The target, a DUF1320 domain-containing protein from Cyanophyceae: MGVYCDSTDMVQLFGWHEMLELSNLADHEAQDIDAAKVEAAIAYAEAEVNSYLGKFYSLAAVANLATVPVVLTNKTADIARYQLDNLRAREDVRQRYEDALKWLAMVAKGLVDLGLPTNEPTAQGGAPDYFASDRVFTQDTLKDY

The starting design, a 63-residue minibinder: SFDEKEKERLLKFIIQLIALRFGKDDKELIEEAKKILQELKEKSKSFEEYAKLSIEFFKELKQ

Folding the sequences together gives this model.
Amino acid sequence: MGVYCDSTDMVQLFGWHEMLELSNLADHEAQDIDAAKVEAAIAYAEAEVNSYLGKFYSLAAVANLATVPVVLTNKTADIARYQLDNLRAREDVRQRYEDALKWLAMVAKGLVDLGLPTNEPTAQGGAPDYFASDRVFTQDTLKDY
Amino acid sequence: SFDEKEKERLLKFIIQLIALRFGKDDKELIEEAKKILQELKEKSKSFEEYAKLSIEFFKELKQ
């Protein structure tokens, strides 16, 4: 079961009919979403997300959040949908996947403030030097006011 | 009707997710979840309303 995304998020974002079709590409007569296939696609998507996210943010702290940032859920869902759509991916599905990877690359560089505990730029907490001026009003700094 | 078939399919889908998340061995949880999801199905006016209520139920489940 996913941390950032689950199959109900996929249904809410893309709709029942889309998820029915994507989880049953080999069986056009299927009447039920294949929950195991959807959850597997989400697991692949979250592994890919973690490979970027963990370069700047603490994955342990992210896993303990009470509320997952909606952008993280949505980007994970876009990657999972692309995995389900595989070699037959429609152009809009592929474009959203590529956009998710571009966004994740920015996250890995510390260019996206998720309001989460961070690592150092080399896989531990802390921001890179080029973000020091942009981070002068971090949550810790602002809390003193 | 079409709405009732879709609601039943969504009920089965959410039960599959509960089984994947908590394990098929927690038969008491699964049976209680089925009762609640069936009550939500009977009270809801549309598939869209049922989807909202049933997904909210699933997301509120904690280990």
């Amino acid at each position: 079961m996913g941390v950032y995304c689950d199959s109900t998020d996929m249904v809410q974002l893309f709709g029942w009919h889309e998820m029915l079709e994507l989880s049953n590409l080999a069986d056009h007569e299927a009447q039920d979403i294949d929950a195991a296939k959807v959850e597997a696609a989400i697991a692949y998507a979250e592994a890919e997300v973690n490979s970027y996210l963990g370069k700047f943010y603490s994955l342990a702290a992210v896993a303990n959040l009470a509320t997952v940032p909606v952008v993280l859920t949505n980007k994970t869902a876009d990657i999972a949908r692309y995995q389900l759509d595989n070699l037959r991916a429609r152009e809009d599905v592929r474009q959203r996947y590529e956009d998710a990877l571009k966004w994740l690359a920015m996250v890995a560089k510390g260019l996206v403030d998720l309001g989460l505990p961070t690592n150092e730029p080399t896989a531990q907490g802390g921001a890179p030097d080029y973000f020091a001026s942009d981070r002068v009003f971090t949550q810790d700094t602002l809390k003193d006011y | 009707s079409f709405d009732e078939k879709e609601k039943e399919r969504l009920l089965k889908f959410i039960i599959q997710l509960i089984a994947l998340r908590f394990g098929k061995d927690d038969k008491e949880l699964i049976e209680e979840a089925k009762k609640i999801l069936q009550e939500l199905k009977e009270k809801s006016k549309s598939f869209e309303e049922y989807a909202k209520l049933s997904i909210e139920f699933f997301k509120e489940l904690k280990q």

The site comprises the target's helical residues S7, T8, D9, V11, Q12, W16, A35, A36 and E39, and its loop residues M1, G2, D6 and Q31 to D34. The binder meets it with helices 1 and 3. All structures and effects on binding here are a model's predictions, presumably sensible but not measured. Each variant is made from, and compared with, the best design so far, called the template.

Q: What does L10->M do in the binder's helix 1?

A: The variant is far superior by the score, and it becomes the template. Both side chains pack against target W16, so the contacts alone do not explain the gain. Flexible, sulfur-bearing methionine may fit the indole ring better than branched leucine does.

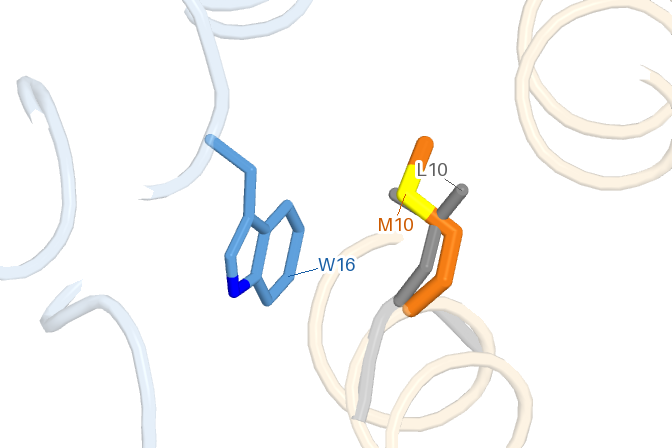
L10->M beside target W16, with the old side chain gray, the new one orange and the target's residues blue. Here and below, any dashes link polar atoms that lie close in one sampled model; only those that persist from model to model count as bonds in the text.

Q: How does R9->S, in helix 1, fare?

A: It is less likely to bind, by the model, and is dropped. Arginine lies against target W16 and Q31 and hydrogen-bonds to both the backbone and side chain of Q31. Serine keeps the W16 contact and the backbone bond, and adds a bond to target D32. That apparently cannot repay the lost grip on Q31.

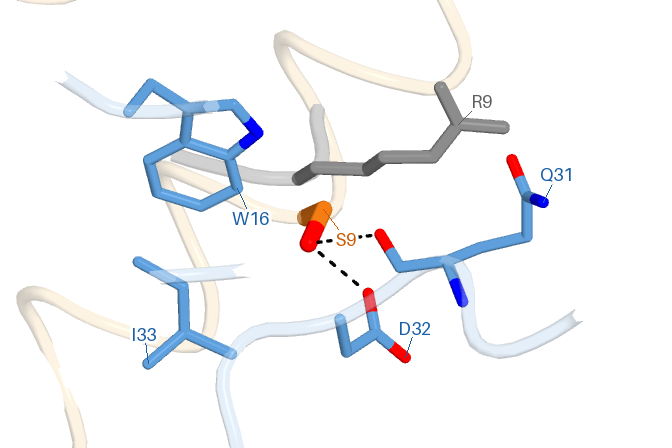
R9->S with target W16, Q31, D32 and I33.

Q: What follows from F13->Y, in helix 1?

A: The result is inferior by the score, so F13 stays. Phenylalanine sits among target S7, V11, W16, I33 and A35. Tyrosine loses S7 and V11, and binder L17 loses target E39. The added hydroxyl probably shifts the ring within this largely nonpolar pocket.

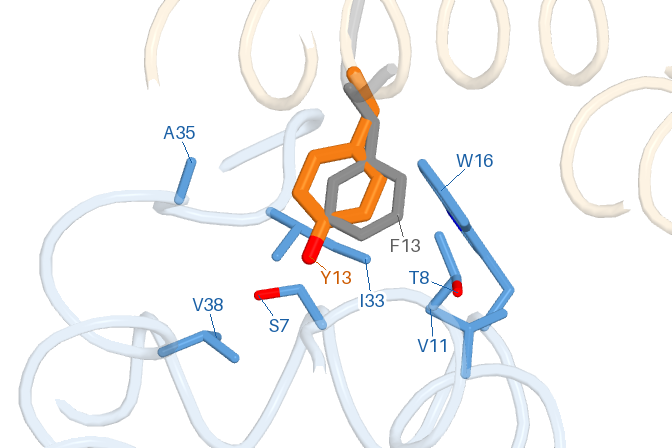
F13->Y among target S7, V11, W16, I33 and A35.

Q: What happens with L17->H, R21->D and F47->Y together?

A: By the model, this variant is much less likely to bind, and the template stands. In the template, L17 touches target S7 and E39, R21 touches target M1, and helix 3's F47 touches target W16. The variant has no reliable placement, so the three edits cannot be judged separately.

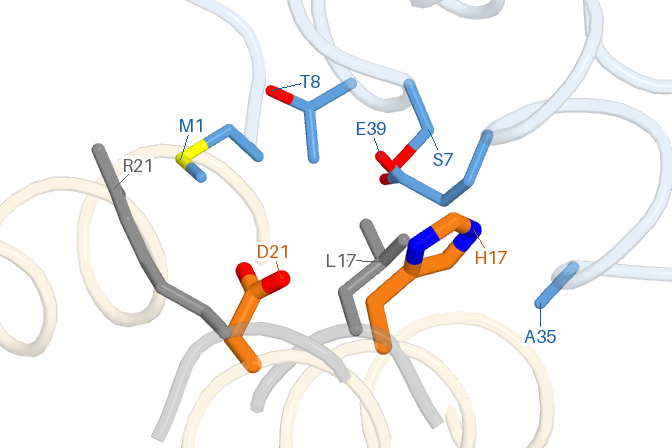
L17->H and R21->D near target M1, S7 and E39.

Q: How does K52->Q, in helix 3, compare?

A: It is about level by the score and is not adopted. Neither residue makes lasting contact with the target, which probably explains the indifference.

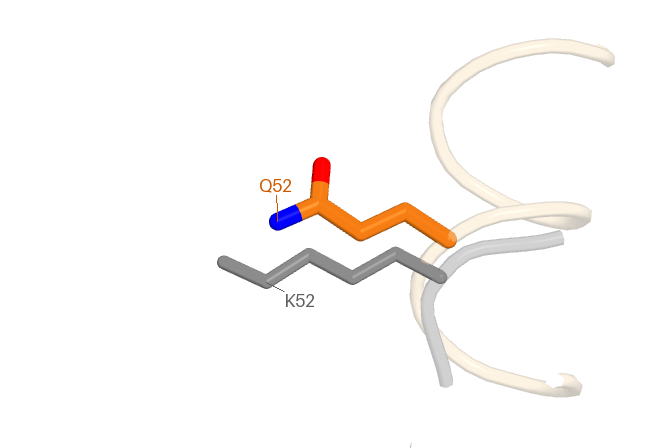
K52->Q, with no target residue near enough to draw.

Q: What does F13->M do?

A: The score marks it far inferior, and it is discarded. Methionine reaches target V11, W16 and I33 but misses S7 and A35, while binder F47 leaves W16. Being hydrophobic seems insufficient here without the ring's breadth.

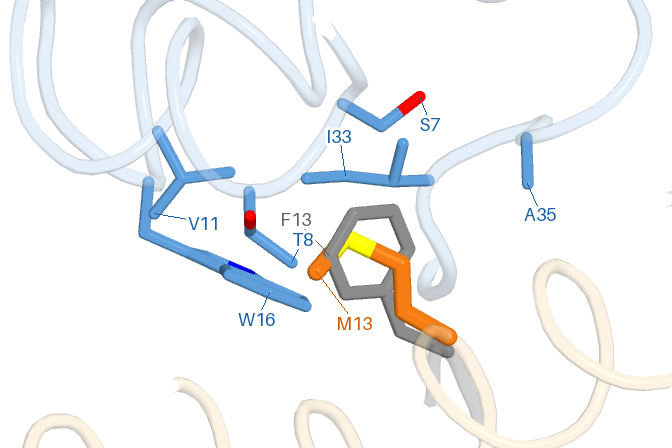
F13->M among target S7, V11, W16, I33 and A35.

Q: What comes of L20->H, in helix 1?

A: Binding is less likely, by the model, so L20 remains. Leucine rests on target A35, whereas histidine only grazes target M1 and E39. A polar ring is plausibly a poorer partner for alanine's methyl group.

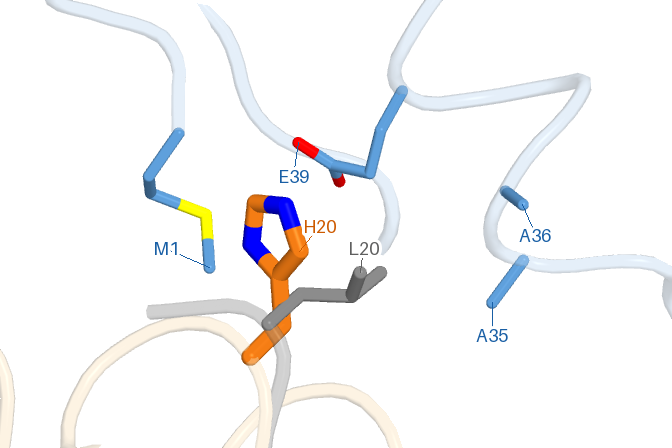
L20->H near target M1, A35, A36 and E39.

Q: How do R9->S, F13->S and I55->N fare together?

A: They give a far inferior design by the score, and none is kept. The model cannot place it with confidence. The edits remove the arginine on target Q31, the pocket's ring, and helix 3's nonpolar contact with target T8 and Q12. R9->S is costly alone, but each edit's share here is unknown.

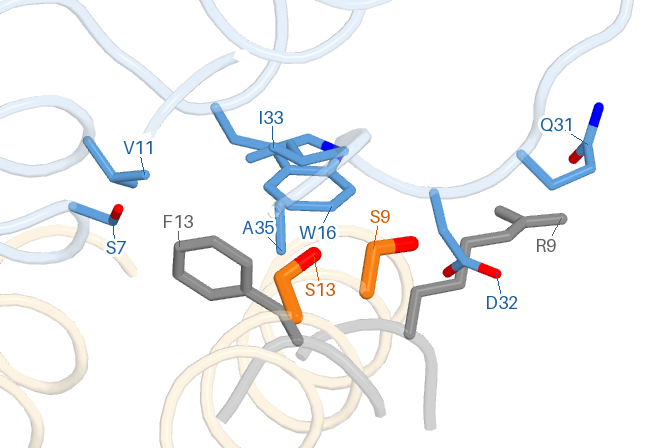
F13->S and R9->S with target V11, W16, Q31, I33 and A35.

Q: What is the effect of I55->L?

A: The model makes this variant much less likely to bind, and I55 is retained. Both isomers pack against target T8 and Q12, so the contacts offer no explanation. Isoleucine's branch near the backbone may supply a shape that leucine cannot.

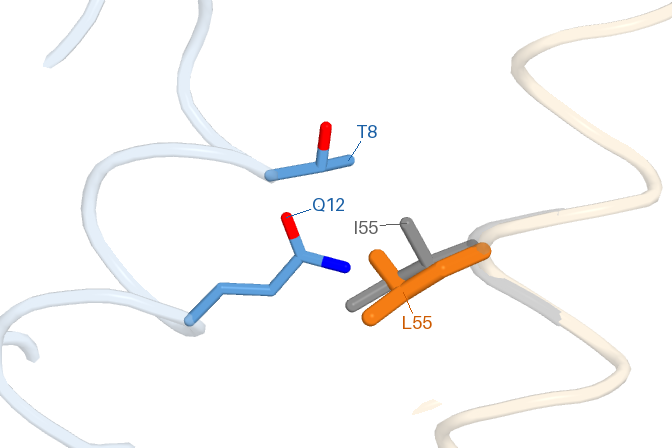
I55->L beside target T8 and Q12.

Q: What about F13->R, R21->K and F58->Y together?

A: The combination is far inferior by the score and is set aside. No dependable pose emerges. In the template, F13 fills the pocket, R21 meets target M1, and helix 3's F58 covers target M1 and T8. A charge in the pocket is a plausible culprit, though it is not isolated.

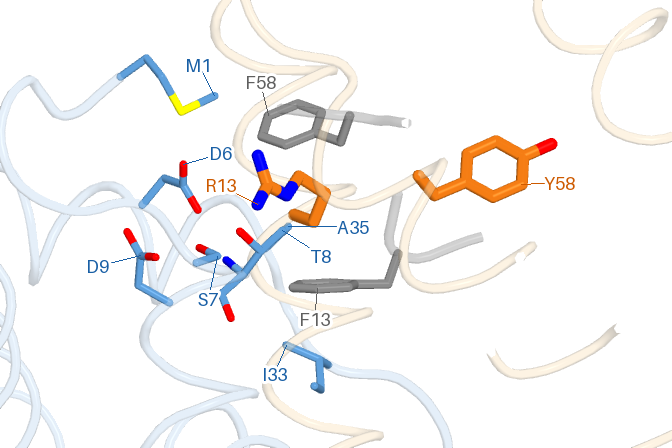
F13->R and F58->Y near target M1, T8, I33 and A35, with the variant laid onto the template's pose.

Q: What follows from M10->S, K12->M and L17->R, all in helix 1?

A: Binding becomes much less likely, by the model, and the template is unchanged. The edits shorten the side chain on target W16, remove K12's salt bridge partner for target D32, and put a charge where leucine meets target S7 and E39. With the pose uncertain, any of them could be responsible.

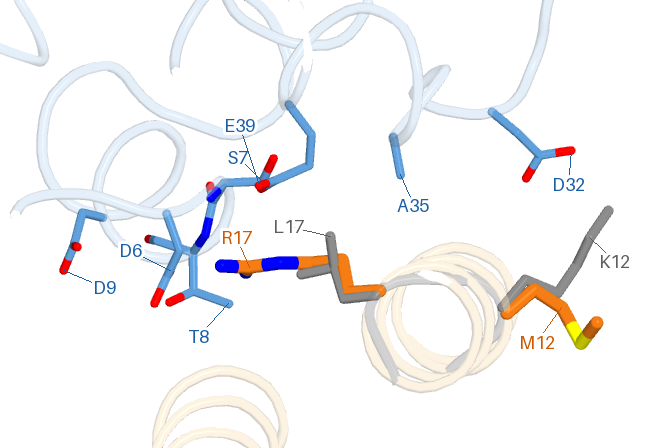
L17->R and K12->M near target S7, D32 and E39, with the variant laid onto the template's pose.

Q: How does F13->L fare?

A: By the score it is far inferior, so phenylalanine stays. This edit alone leaves the model unsure where the binder sits. Like methionine, leucine is nonpolar but lacks a flat ring, which may be needed to span the pocket from target S7 to A35.

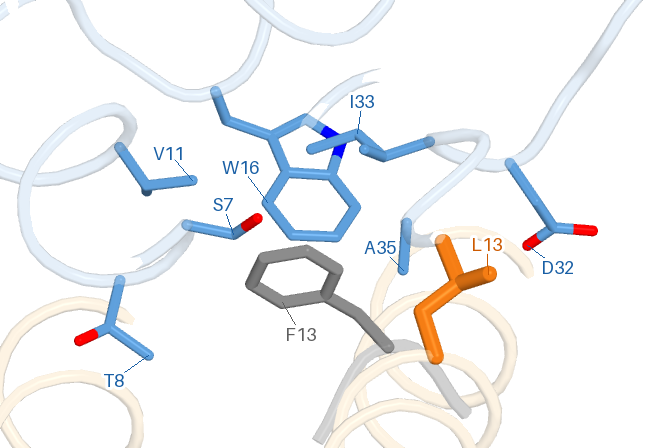
F13->L among target S7, V11, W16, I33 and A35, with the variant laid onto the template's pose.

Q: What do L20->A, F47->Q and K59->N do together?

A: The variant is much less likely to bind, by the model, and is not kept. It has no trustworthy pose. The edits trim the side chain on target A35, remove a ring from target W16, and take away the helix 3 charge that pairs with target D6 and D9. Their separate costs are unknown.

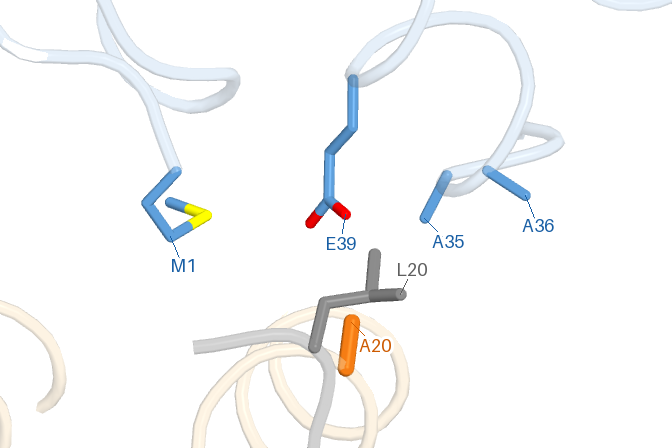
L20->A near target M1, A35, A36 and E39.

Q: What comes of F13->M, L20->F and K59->Y?

A: The score rates this variant far inferior, and the template stands. The binder adopts a different pose, leaving these positions' old partners. M13 now touches target Y44, F20 lies against target S51, Y52, K55 and R135, and Y59 hydrogen-bonds to target N50 and the A47 backbone. F13->M is very costly alone, and these new contacts evidently do not rescue the design.

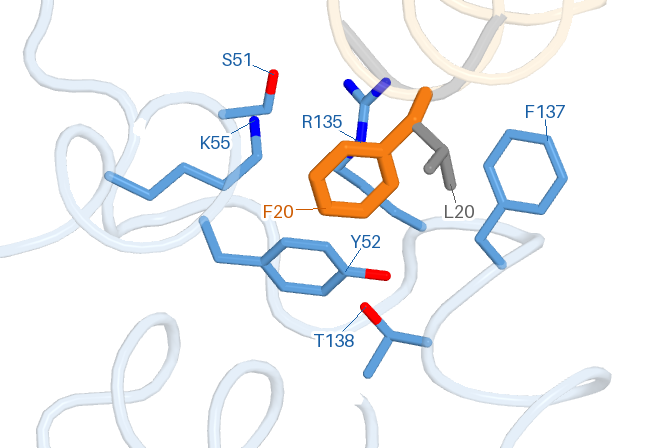
L20->F near target S51, Y52, K55 and R135, with the template laid onto the variant's pose.

Q: What does L20->K do?

A: It is inferior by the score and is dropped. Lysine trades target A35 for packing against E39, with no salt bridge. Binder I55 gains target V11, but binder F13 and Q16 lose target A35, and R9 loses target W16. Together with histidine, this suggests that nonpolar contact at position 20 helps seat helix 1.

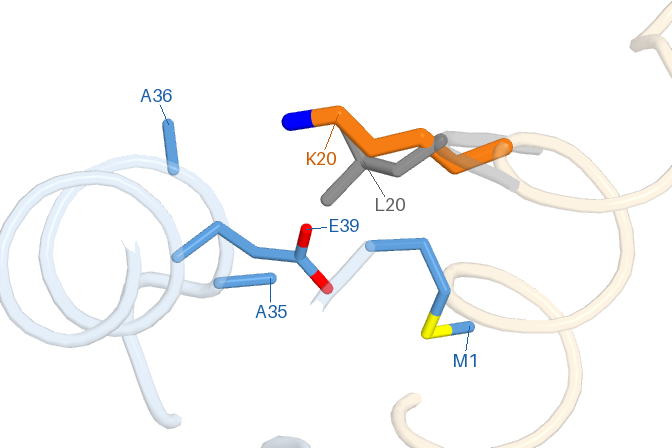
L20->K near target M1, A35, A36 and E39.

Q: How do F2->R, A51->Q and F58->Y fare together?

A: This variant is more likely to bind, by the model, and becomes the template with all three edits. Position 2, in helix 1, has no lasting target contact before or after. In helix 3, Q51 brushes target V11, which alanine does not steadily reach, and Y58 keeps target T8 but gives up M1. Binder Q16 also gains a hydrogen bond to the backbone of target I33. That bond may help, but no single edit can be credited.

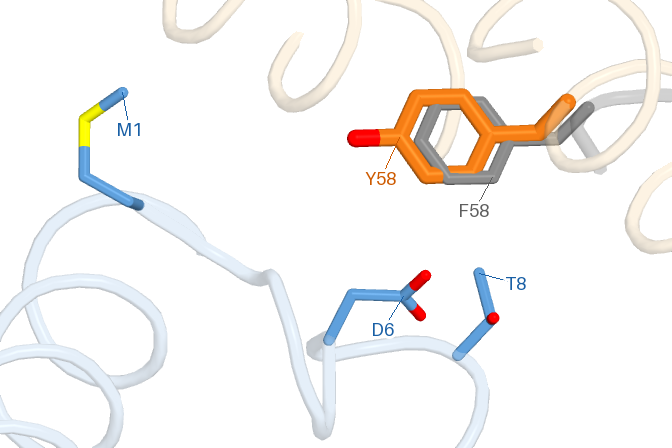
F58->Y near target M1, D6 and T8.

Q: What is the effect of F13->T?

A: The design is far inferior by the score, and F13 is retained. The model finds no convincing placement. Small, polar threonine presumably leaves much of the pocket around target V11, W16 and I33 empty.

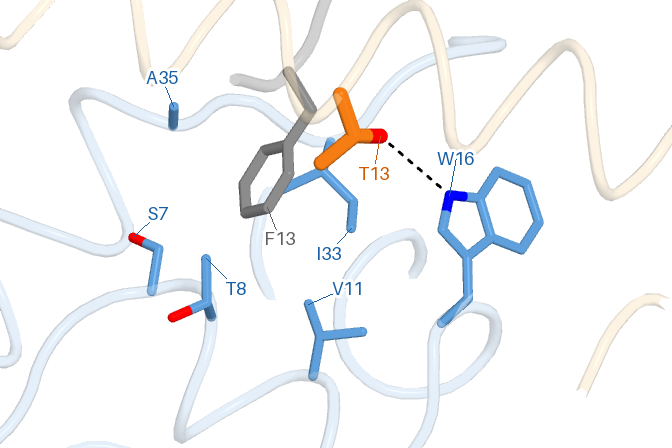
F13->T among target S7, V11, W16, I33 and A35.

Q: What happens with L17->F, L20->F and R21->K?

A: The model finds this variant much less likely to bind, and it is discarded. F17 keeps leucine's contacts with target S7, A35 and E39 and adds M1 and T8. F20 leaves target A35 and A36 for M1, and K21 packs on M1, which arginine only skims along with target G2.

Elsewhere, binder E6 bonds to target H17, R9 pairs with target D32, and F13 reaches target T8. However, binder F13 and Q16 both lose target A35, and Q16 loses its backbone bond to target I33. The larger rings may pry helix 1 from this patch, although the edits are not separated.

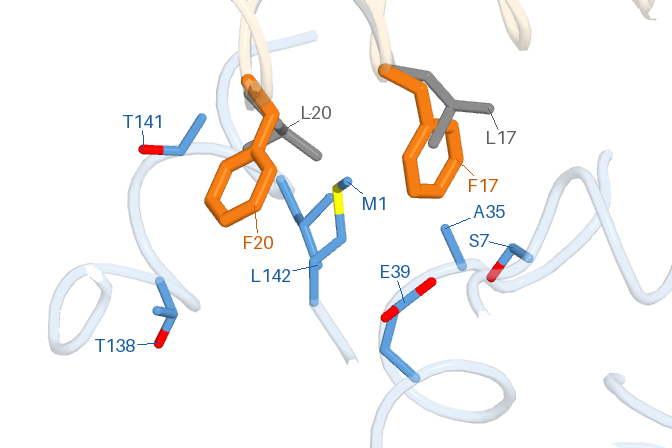
L17->F and L20->F near target M1, S7, A35 and E39, with the template laid onto the variant's pose.

The best design overall carries L10->M, F2->R, A51->Q and F58->Y. It is far superior to the start by the score, and its interface is predicted with confidence.

Its sequence: SRDEKEKERMLKFIIQLIALRFGKDDKELIEEAKKILQELKEKSKSFEEYQKLSIEFYKELKQ

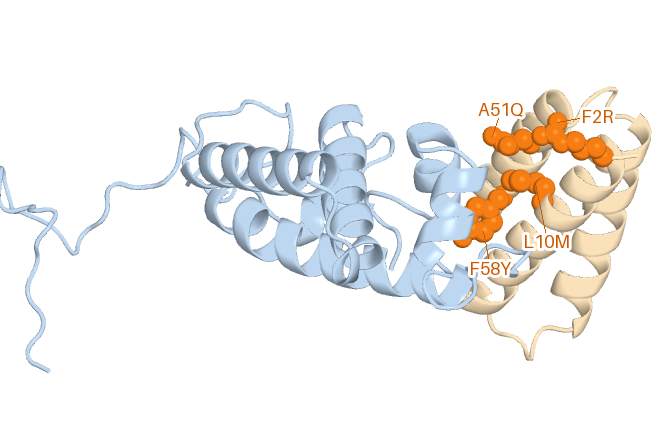
The final complex, with the target pale blue, the binder pale orange and the side chains that differ from the start as orange spheres.

For this target, the predictions favor a helix 1 built around phenylalanine at binder position 13, in the pocket formed by target S7, V11, W16, I33 and A35. Methionine at position 10 is preferred to leucine against target W16, and a long hydrogen-bonding arginine at 9 suits target Q31. Binder Q16 bonds to the target's I33 backbone, while leucines at 17 and 20 cover the patch around target A35.

On helix 3, the predictions favor isoleucine at 55 against target T8 and Q12. The best design also sets an aromatic ring at 58 against target T8, and lysines by the target's acidic residues: K59 with D6 and D9, and K62 with D6 and the G2 backbone. Positions 17, 58 and 59 are edited only in combinations, and 16 and 62 not at all, so their needs are less certain.

The predictions argue against every replacement tried for F13, even tyrosine, and against serine at 9, polar or charged residues at 20, and leucine at 55. They also disfavor the combination that enlarges both 17 and 20, where new contacts come at the expense of the hold around target A35.